# A helical minibinder against an EthD family reductase

The starting design was a helical minibinder of 94 residues, set against an EthD family reductase from Pseudomonadota. All structures and binding effects described here were predicted by a model, and experiments might show something different.

Target sequence: MIKLIVAIHRRPDMSPEAFHTHWRTQHAALVKNNPATQKYVRKYVQCHTTAESYAQGEAAFDGTAELWFDSAADRDAFFSDPDYLTHIQPDESRFADMTRTVFFVTEEEAVFECAVV

Starting binder sequence: SEEEQKAFAEYVLEVVEKITPEQIRKILEKFEKWLEEKMEDKEYREYMLALIKKAKRQDEDILKIQGRMIIGQMAPEMAKDEELKQIFIEIANQ

Folding the sequences together gives this model.
């Protein structure tokens, strides 16, 4: 299983509140309900920069989108799927600054998990 | 027309999954030149050029993702400009 991380900057004309609301509601629904997501994505997580972080100064990013796939082939199939390109991809520019947003491909290493309490 | 633009956008979606990183890179280079020479809308031009230049610096895995997104976004412009449309078709069929 492989993981893609997308580190997101919000649109420059958008407040953090408006960005996080759109991403958490409208965009999340588009991703969750898309047939391409159901076909290829095994897990989808949004990490939202907190209000406390913004209060302390400039945030490095406004958040991350984290996507798990069974393979690089499934990742590539998802991002080239007509349902993704038609319905999810156009919504990205409504809240994200895609010129500053970065993608990177990772392999997860679970080093420690304190879940047995 | 809107029907013709929609039909071409659907064609782009069908083809974009099959093109290689090398073909994506060639297409983006042609888009970059076309945007610099022909695109009149300054805000759109600067935005798309920034996306293209950023995508061209990526490794092949990220280039495939970002390049396909950019090609899809340019489909309306390709539908309106026969020269740009034919450039895409020619490279995609190599």
């Amino acid at each position: 299983m492989i993981k893609l991380i997308v580190a997101i900057h919000r649109r420059p004309d958008m407040s953090p509140e408006a960005f996080h609301t759109h991403w958490r509601t409208q965009h999340a629904a588009l991703v969750k309900n898309n047939p391409a997501t159901q076909k290829y994505v095994r897990k989808y997580v949004q990490c939202h920069t907190t209000a406390e972080s913004y209060a302390q100064g400039e945030a490095a990013f406004d958040g991350t989108a984290e996507l798990w796939f069974d393979s690089a082939a499934d990742r590539d199939a998802f991002f080239s799927d007509p349902d993704y390109l038609t319905h999810i991809q156009p919504d990205e520019s409504r809240f994200a600054d895609m010129t500053r947003t970065v993608f990177f491909v990772t392999e997860e290493e679970a080093v420690f998990e304190c879940a047995v309490v | 027309s809107e029907e013709e633009q929609k039909a071409f956008a659907e064609y782009v979606l069908e083809v974009v999954e099959k093109i290689t990183p090398e073909q994506i890179r060639k297409i983006l280079e042609k888009f970059e030149k076309w945007l610099e020479e022909k695109m009149e809308d300054k805000e759109y031009r600067e935005y798309m050029l920034a996306l293209i230049k950023k995508a061209k610096r990526q490794d092949e895995d990220i280039l495939k993702i970002q390049g396909r997104m950019i090609i899809g976004q340019m489909a309306p412009e390709m539908a309106k400009d026969e020269e740009l449309k034919q450039i895409f078709i020619e490279i995609a069929n190599q």

The binder's fourth helix lay across a hydrophobic patch formed by target Leu4, Phe79 and Phe103, beside the charged pair Arg75 and Asp76. Its third helix rested on the target loop bearing Met98, Thr99 and Thr101, and its first helix reached target Pro82 and Leu85. Each design was made from, and compared with, the best one so far, called the parent.

## The target loop and the binder's periphery

The first design put proline in place of binder Lys54, a third-helix residue that lay against target Thr99 and hydrogen-bonded to the backbone of Thr101. Predicted affinity fell, and lysine stayed. Pro54 made no lasting contact. Proline lacks the amide hydrogen that a helix uses for internal bonding, so it may have disturbed the binder's backbone.

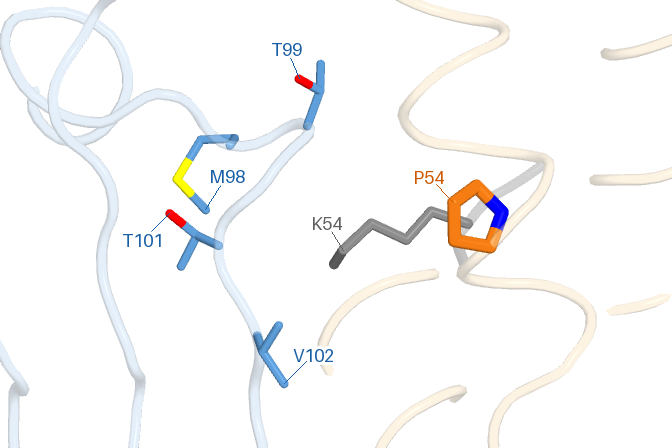
Proline (orange) in place of binder Lys54 (gray), with target Met98, Thr99, Thr101 and Val102 in blue. Here and below, any dashes link polar atoms that lie close in one sampled model; the discussion ignores those that don't recur across predictions.

Next came lysine in place of Gln23, which sat in the binder's second helix without a stable target contact. The predicted effect was positive, and this design became the parent. Lys23 did not engage the target either, so the contacts left the gain unexplained.

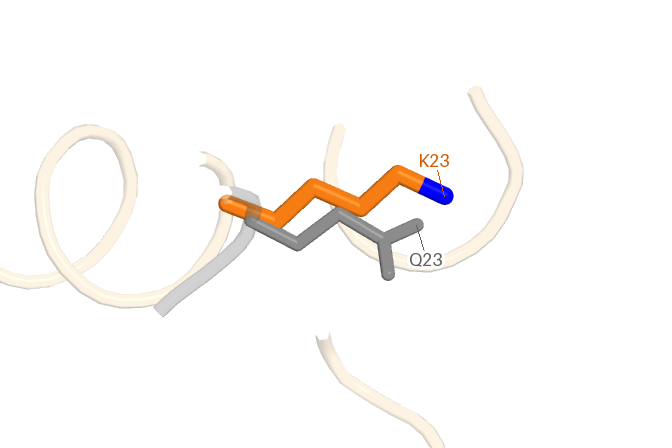
Lysine in place of binder Gln23, with no target residue near enough to be drawn.

## The fourth helix and its neighbors

Tyrosine was tried in place of binder Lys64, which formed a salt bridge with target Asp76 while lying near the like charge of Arg75. The calculation strongly disfavored the mutation, and it was dropped. Tyr64 rested against Asp76, and binder Arg68 gained contacts with Ser80 and the Asp76 backbone. These apparently could not make up for the lost charge pair.

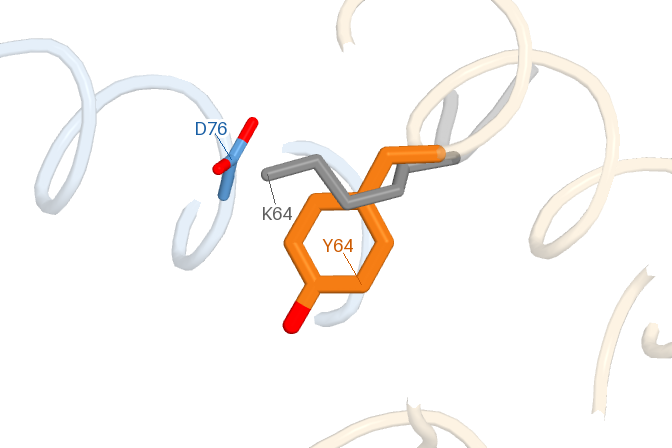
Tyrosine in place of binder Lys64, beside target Asp76.

Another design had glutamate in place of binder Ile65, which nestled among target Leu4, Arg75, Phe79 and Phe103. Predicted binding was far weaker, so isoleucine remained. Glu65 formed a salt bridge with Arg75 and touched Val105, while the binder shifted and its Leu13 left target Pro82 and Leu85. The hydrophobic patch probably could not accommodate a carboxylate, which is costly to remove from water.

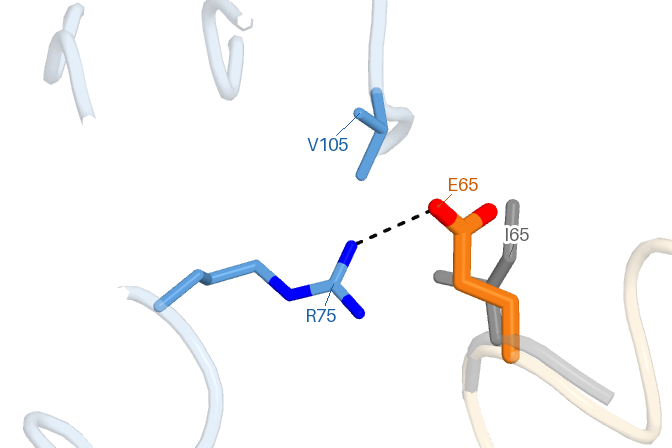
Glutamate in place of binder Ile65, with target Arg75 and Val105 and the old binder laid onto the new pose.

One turn along came tyrosine in place of binder Arg68, which in the parent only grazed target Asp76, Ser80 and Leu85. Predicted affinity rose sharply, making this the new parent. Tyr68 settled against Asp76, Phe79 and Ser80, and binder Lys64 added close contact with Asp76, although binder Met69 lost touch with Phe79 and Tyr84. A broad, rigid ring likely covered this edge of the patch better than a flexible, charged chain.

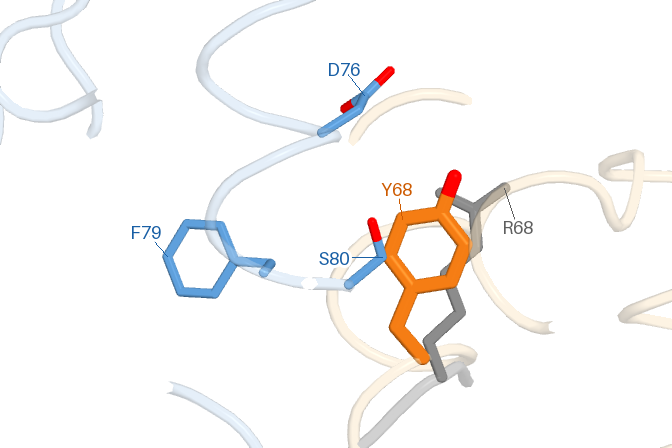
Tyrosine in place of binder Arg68, with target Asp76, Phe79 and Ser80.

A double mutation placed valine in place of binder Leu13, which touched target Pro82 and Leu85, and asparagine in place of binder Lys64, the partner of Asp76. The design was expected to be a weaker binder and was set aside. Val13 kept Leu85 but not Pro82, and Asn64 had no persistent contact. Loss of the salt bridge would fit the earlier result at position 64, but the shorter side chain at 13 may also have mattered.

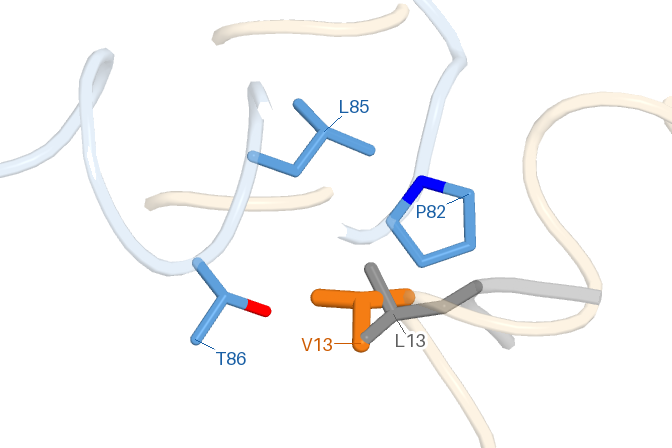
Valine in place of binder Leu13, with target Pro82, Leu85 and Thr86.

Lysine was then put in place of binder Met69, which leaned on target Gln89 and Phe103. Predicted binding was essentially unchanged, and the parent stood. Lys69 kept those contacts, reached Phe79, hydrogen-bonded to Tyr84 and formed a salt bridge with Glu92. The cost of partly burying a charge may have cancelled these additions.

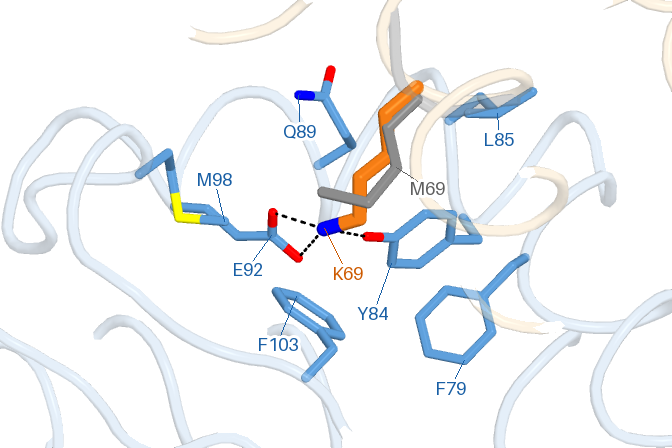
Lysine in place of binder Met69, among target Phe79, Tyr84, Gln89, Glu92 and Phe103.

## Around Thr99, Ser80 and Phe103

In the binder's third helix, asparagine went in place of Tyr47, which lay against target Thr99. The predicted effect was neutral, and the mutation was not kept. Asn47 scarcely reached Thr99, suggesting that the ring's contact had contributed little.

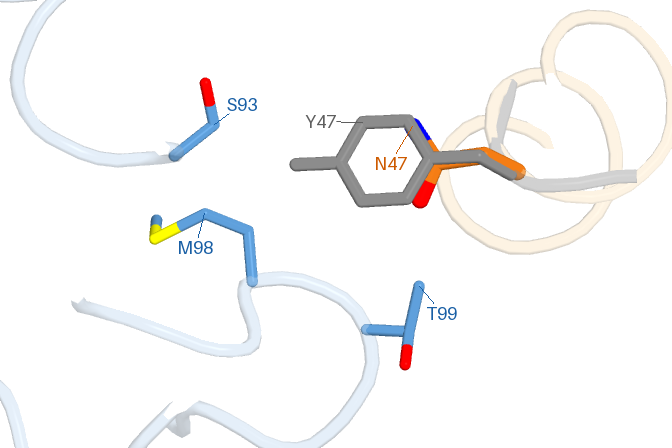
Asparagine in place of binder Tyr47, with target Ser93, Met98 and Thr99.

The binder's first helix received glutamine in place of Glu17, which only brushed target Ser80. Predicted affinity held level, leaving the parent in place. Gln17 sat more closely against Ser80, apparently to little benefit.

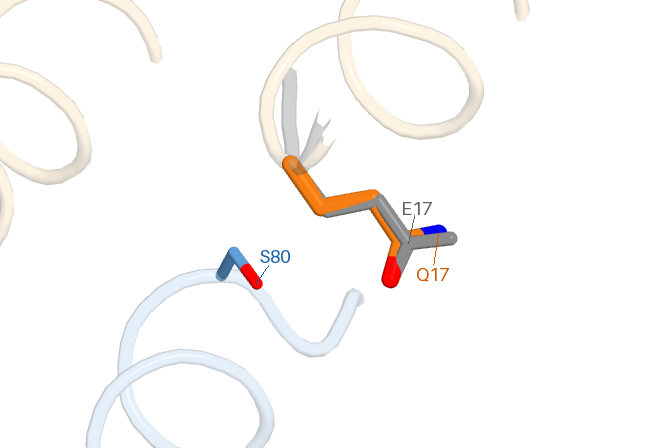
Glutamine in place of binder Glu17, near target Ser80.

Methionine was tried in place of binder Gln66, a fourth-helix residue in marginal contact with target Phe103. The calculation had no clear preference, so glutamine stayed. Met66 made fuller contact with Phe103, and the third helix gained hydrogen bonds to the target loop. Losses elsewhere, including the contact of binder Ile62 with target Phe104, may have offset this.

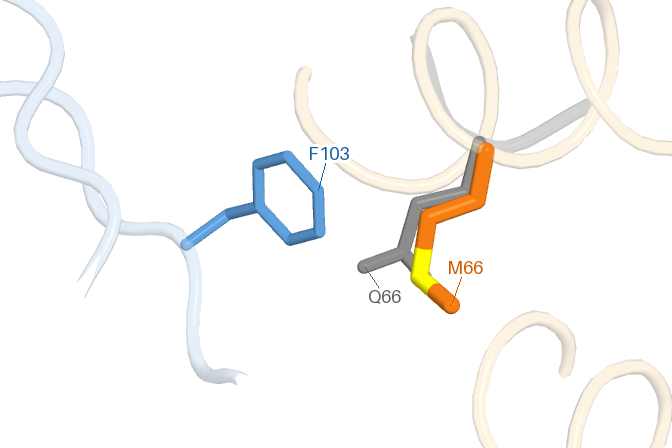
Methionine in place of binder Gln66, beside target Phe103.

The next design carried arginine in place of binder Leu51, which rested on target Met98 and Thr99. It was expected to bind about as well as the parent and was not adopted. Arg51 held only Met98, which binder Tyr47 now also engaged. The position seemed able to tolerate a charge.

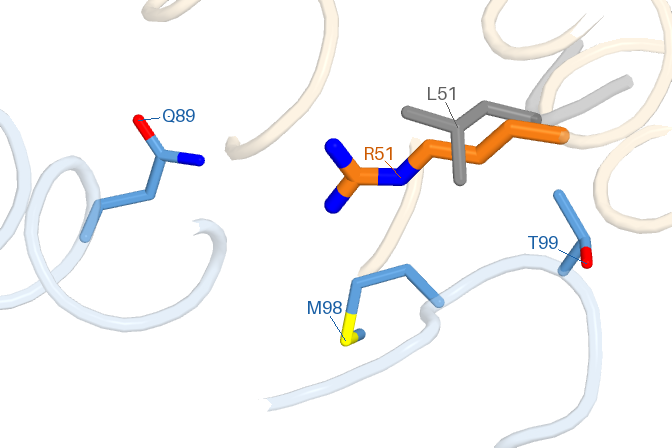
Arginine in place of binder Leu51, with target Gln89, Met98 and Thr99.

Glutamine in place of binder Glu17, at the fringe of target Ser80, was then paired with serine in place of binder Lys54, which contacted Thr99 and Thr101. Predicted binding stayed about the same, and neither was retained. Gln17 only skimmed Ser80, and Ser54 had no stable partner. The lysine's contacts thus looked dispensable, which pointed to backbone disruption as the trouble with proline there.

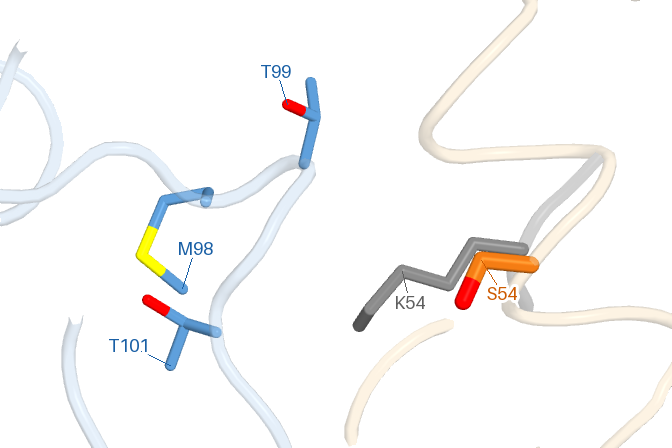
Serine in place of binder Lys54, with target Met98, Thr99 and Thr101.

Another pairing put tyrosine in place of binder Lys54, again at the target loop, and glutamine in place of binder Met69, which touched Gln89 and Phe103. The predicted effect was negative, and both were discarded. Tyr54 lightly brushed target Thr101, Val102 and Phe103, while Gln69 kept Gln89 and hydrogen-bonded to Tyr84 but lost Phe103. Reduced hydrophobic contact was a plausible cause, though neither mutation was tested alone.

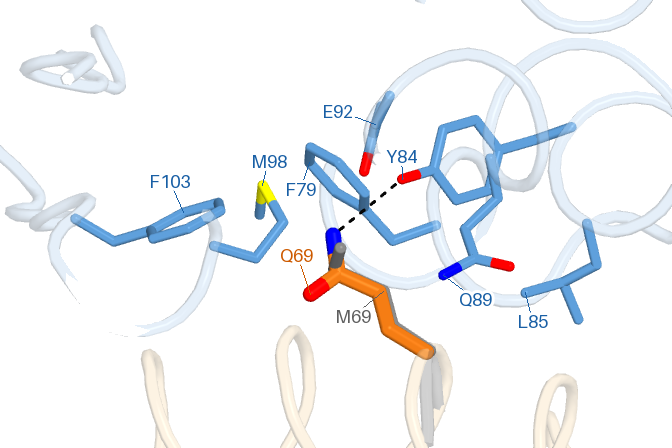
Glutamine in place of binder Met69, among target Phe79, Tyr84, Gln89 and Phe103.

Proline was introduced in place of binder Leu51, the neighbor of target Met98 and Thr99. This was disfavored by the calculation, and leucine remained. Pro51 hardly met Thr99, and binder Tyr47 and Lys54 also lost their packing against it. Since arginine had been tolerated here, distortion of the third helix was the likelier cause than the absence of leucine.

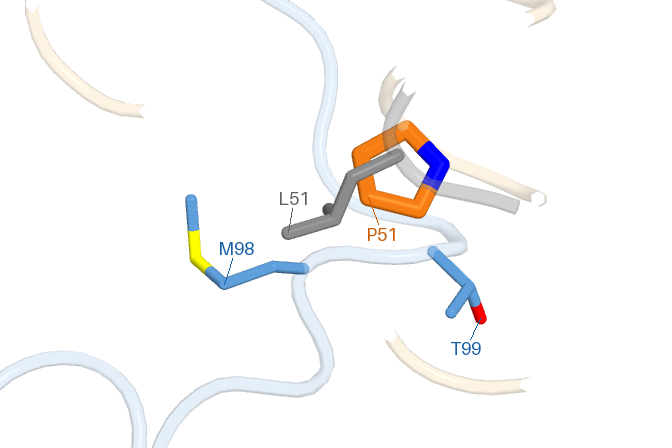
Proline in place of binder Leu51, with target Met98 and Thr99.

A further design combined tyrosine in place of that same Leu51 with phenylalanine in place of binder Tyr68, which covered target Asp76, Phe79 and Ser80. Predicted affinity hardly moved, and the parent was kept. Tyr51 touched Met98, and Phe68 preserved its predecessor's contacts. This suggested that the ring mattered more than the hydroxyl at 68, although the two mutations could have offset each other.

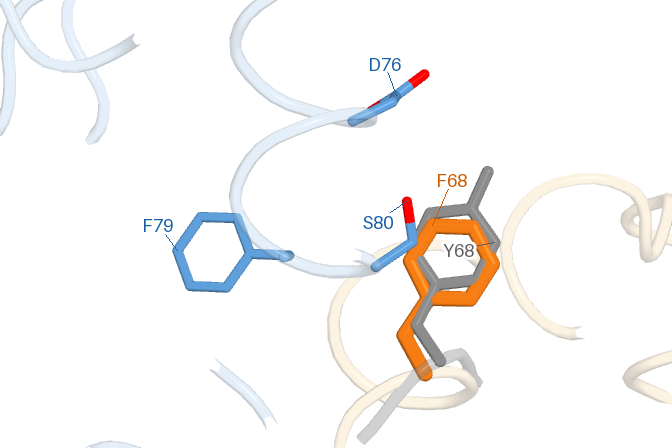
Phenylalanine in place of binder Tyr68, with target Asp76, Phe79 and Ser80.

## Small side chains facing Ser80, Leu85 and Thr99

Alanine was put in place of both binder Glu17, which grazed target Ser80, and binder Gly72, which had no regular contact. Predicted binding was stronger, and the design became the parent. Ala17 still only grazed Ser80, whereas Ala72 met Leu85. Binder Leu13 added Thr86 and Met69 regained Phe79 and Tyr84, though Tyr68 lost Asp76. The methyl group at 72 may have filled a gap, and alanine generally stabilizes helices, but the gain could not be assigned to either mutation alone.

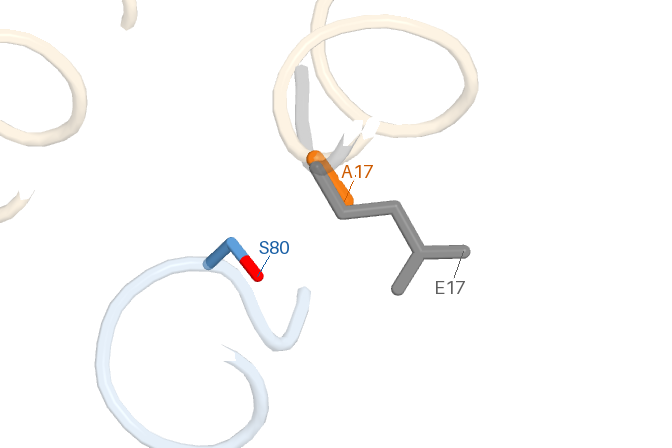
Alanine in place of binder Glu17, near target Ser80.

Valine followed in place of binder Ala50, which sat against target Thr99. The calculation showed no real change, so alanine stayed. Val50 kept the same contact, and binder Lys54 gained hydrogen bonds to the backbone of Met98 and Thr99. Extra bonds to this loop again seemed to bring little.

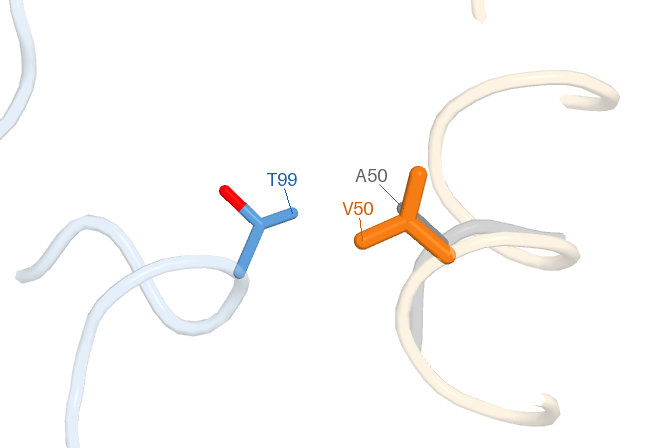
Valine in place of binder Ala50, beside target Thr99.

In the first helix, alanine went in place of binder Val16, which in this parent pressed against target Ser80. Predicted affinity fell, and valine was retained. Ala16 made only glancing contact with Ser80, and binder Leu13 lost Thr86. Valine's bulk probably helped seat this helix on the target.

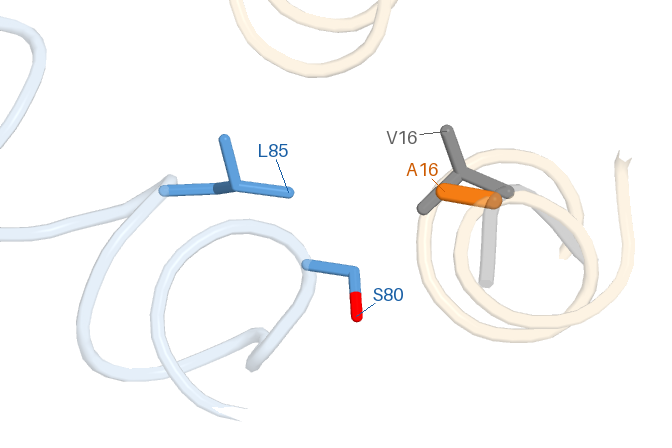
Alanine in place of binder Val16, with target Ser80 and Leu85.

## The interface as a whole

The best design carried lysine in place of Gln23, tyrosine in place of Arg68, and alanine in place of both Glu17 and Gly72. It was expected to be a much stronger binder than the starting design, and its interface was predicted with confidence.

Final binder sequence: SEEEQKAFAEYVLEVVAKITPEKIRKILEKFEKWLEEKMEDKEYREYMLALIKKAKRQDEDILKIQGYMIIAQMAPEMAKDEELKQIFIEIANQ

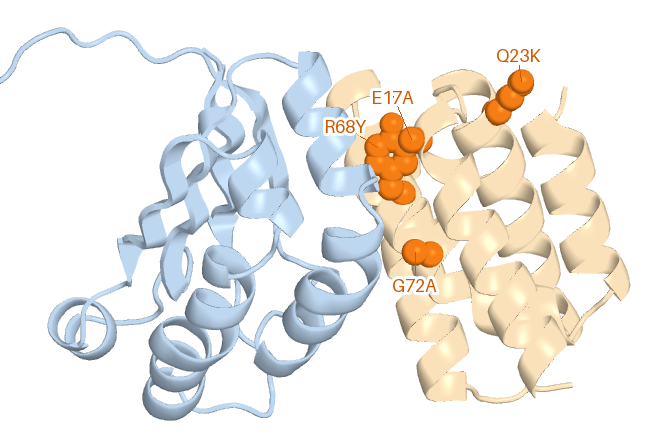
The final complex, with the target in pale blue, the binder in pale orange and the side chains that differ from the start as orange spheres.

The predictions favored a binder anchored by its fourth helix. They called for a hydrophobic side chain at 65 against target Leu4, Phe79 and Phe103, an aromatic ring at 68 over Phe79 and Ser80, and lysine at 64 paired with Asp76. At binder position 69, methionine and lysine both reached Phe103 and served about equally. In the first helix, the calculation preferred valine to alanine at 16 and, less certainly, leucine at 13 against target Pro82 and Leu85. It also favored the alanines at 17 and 72 as a pair, and Lys23 for no visible reason.

The binder's third helix, facing the Thr99 loop, accepted varied side chains without predicted gain. The changes to avoid were proline in that helix, a negative charge at 65 and removal of the salt bridge at 64. Added hydrogen bonds or salt bridges did not by themselves raise predicted affinity, and the clearest gain came from aromatic packing at the edge of the target's hydrophobic patch.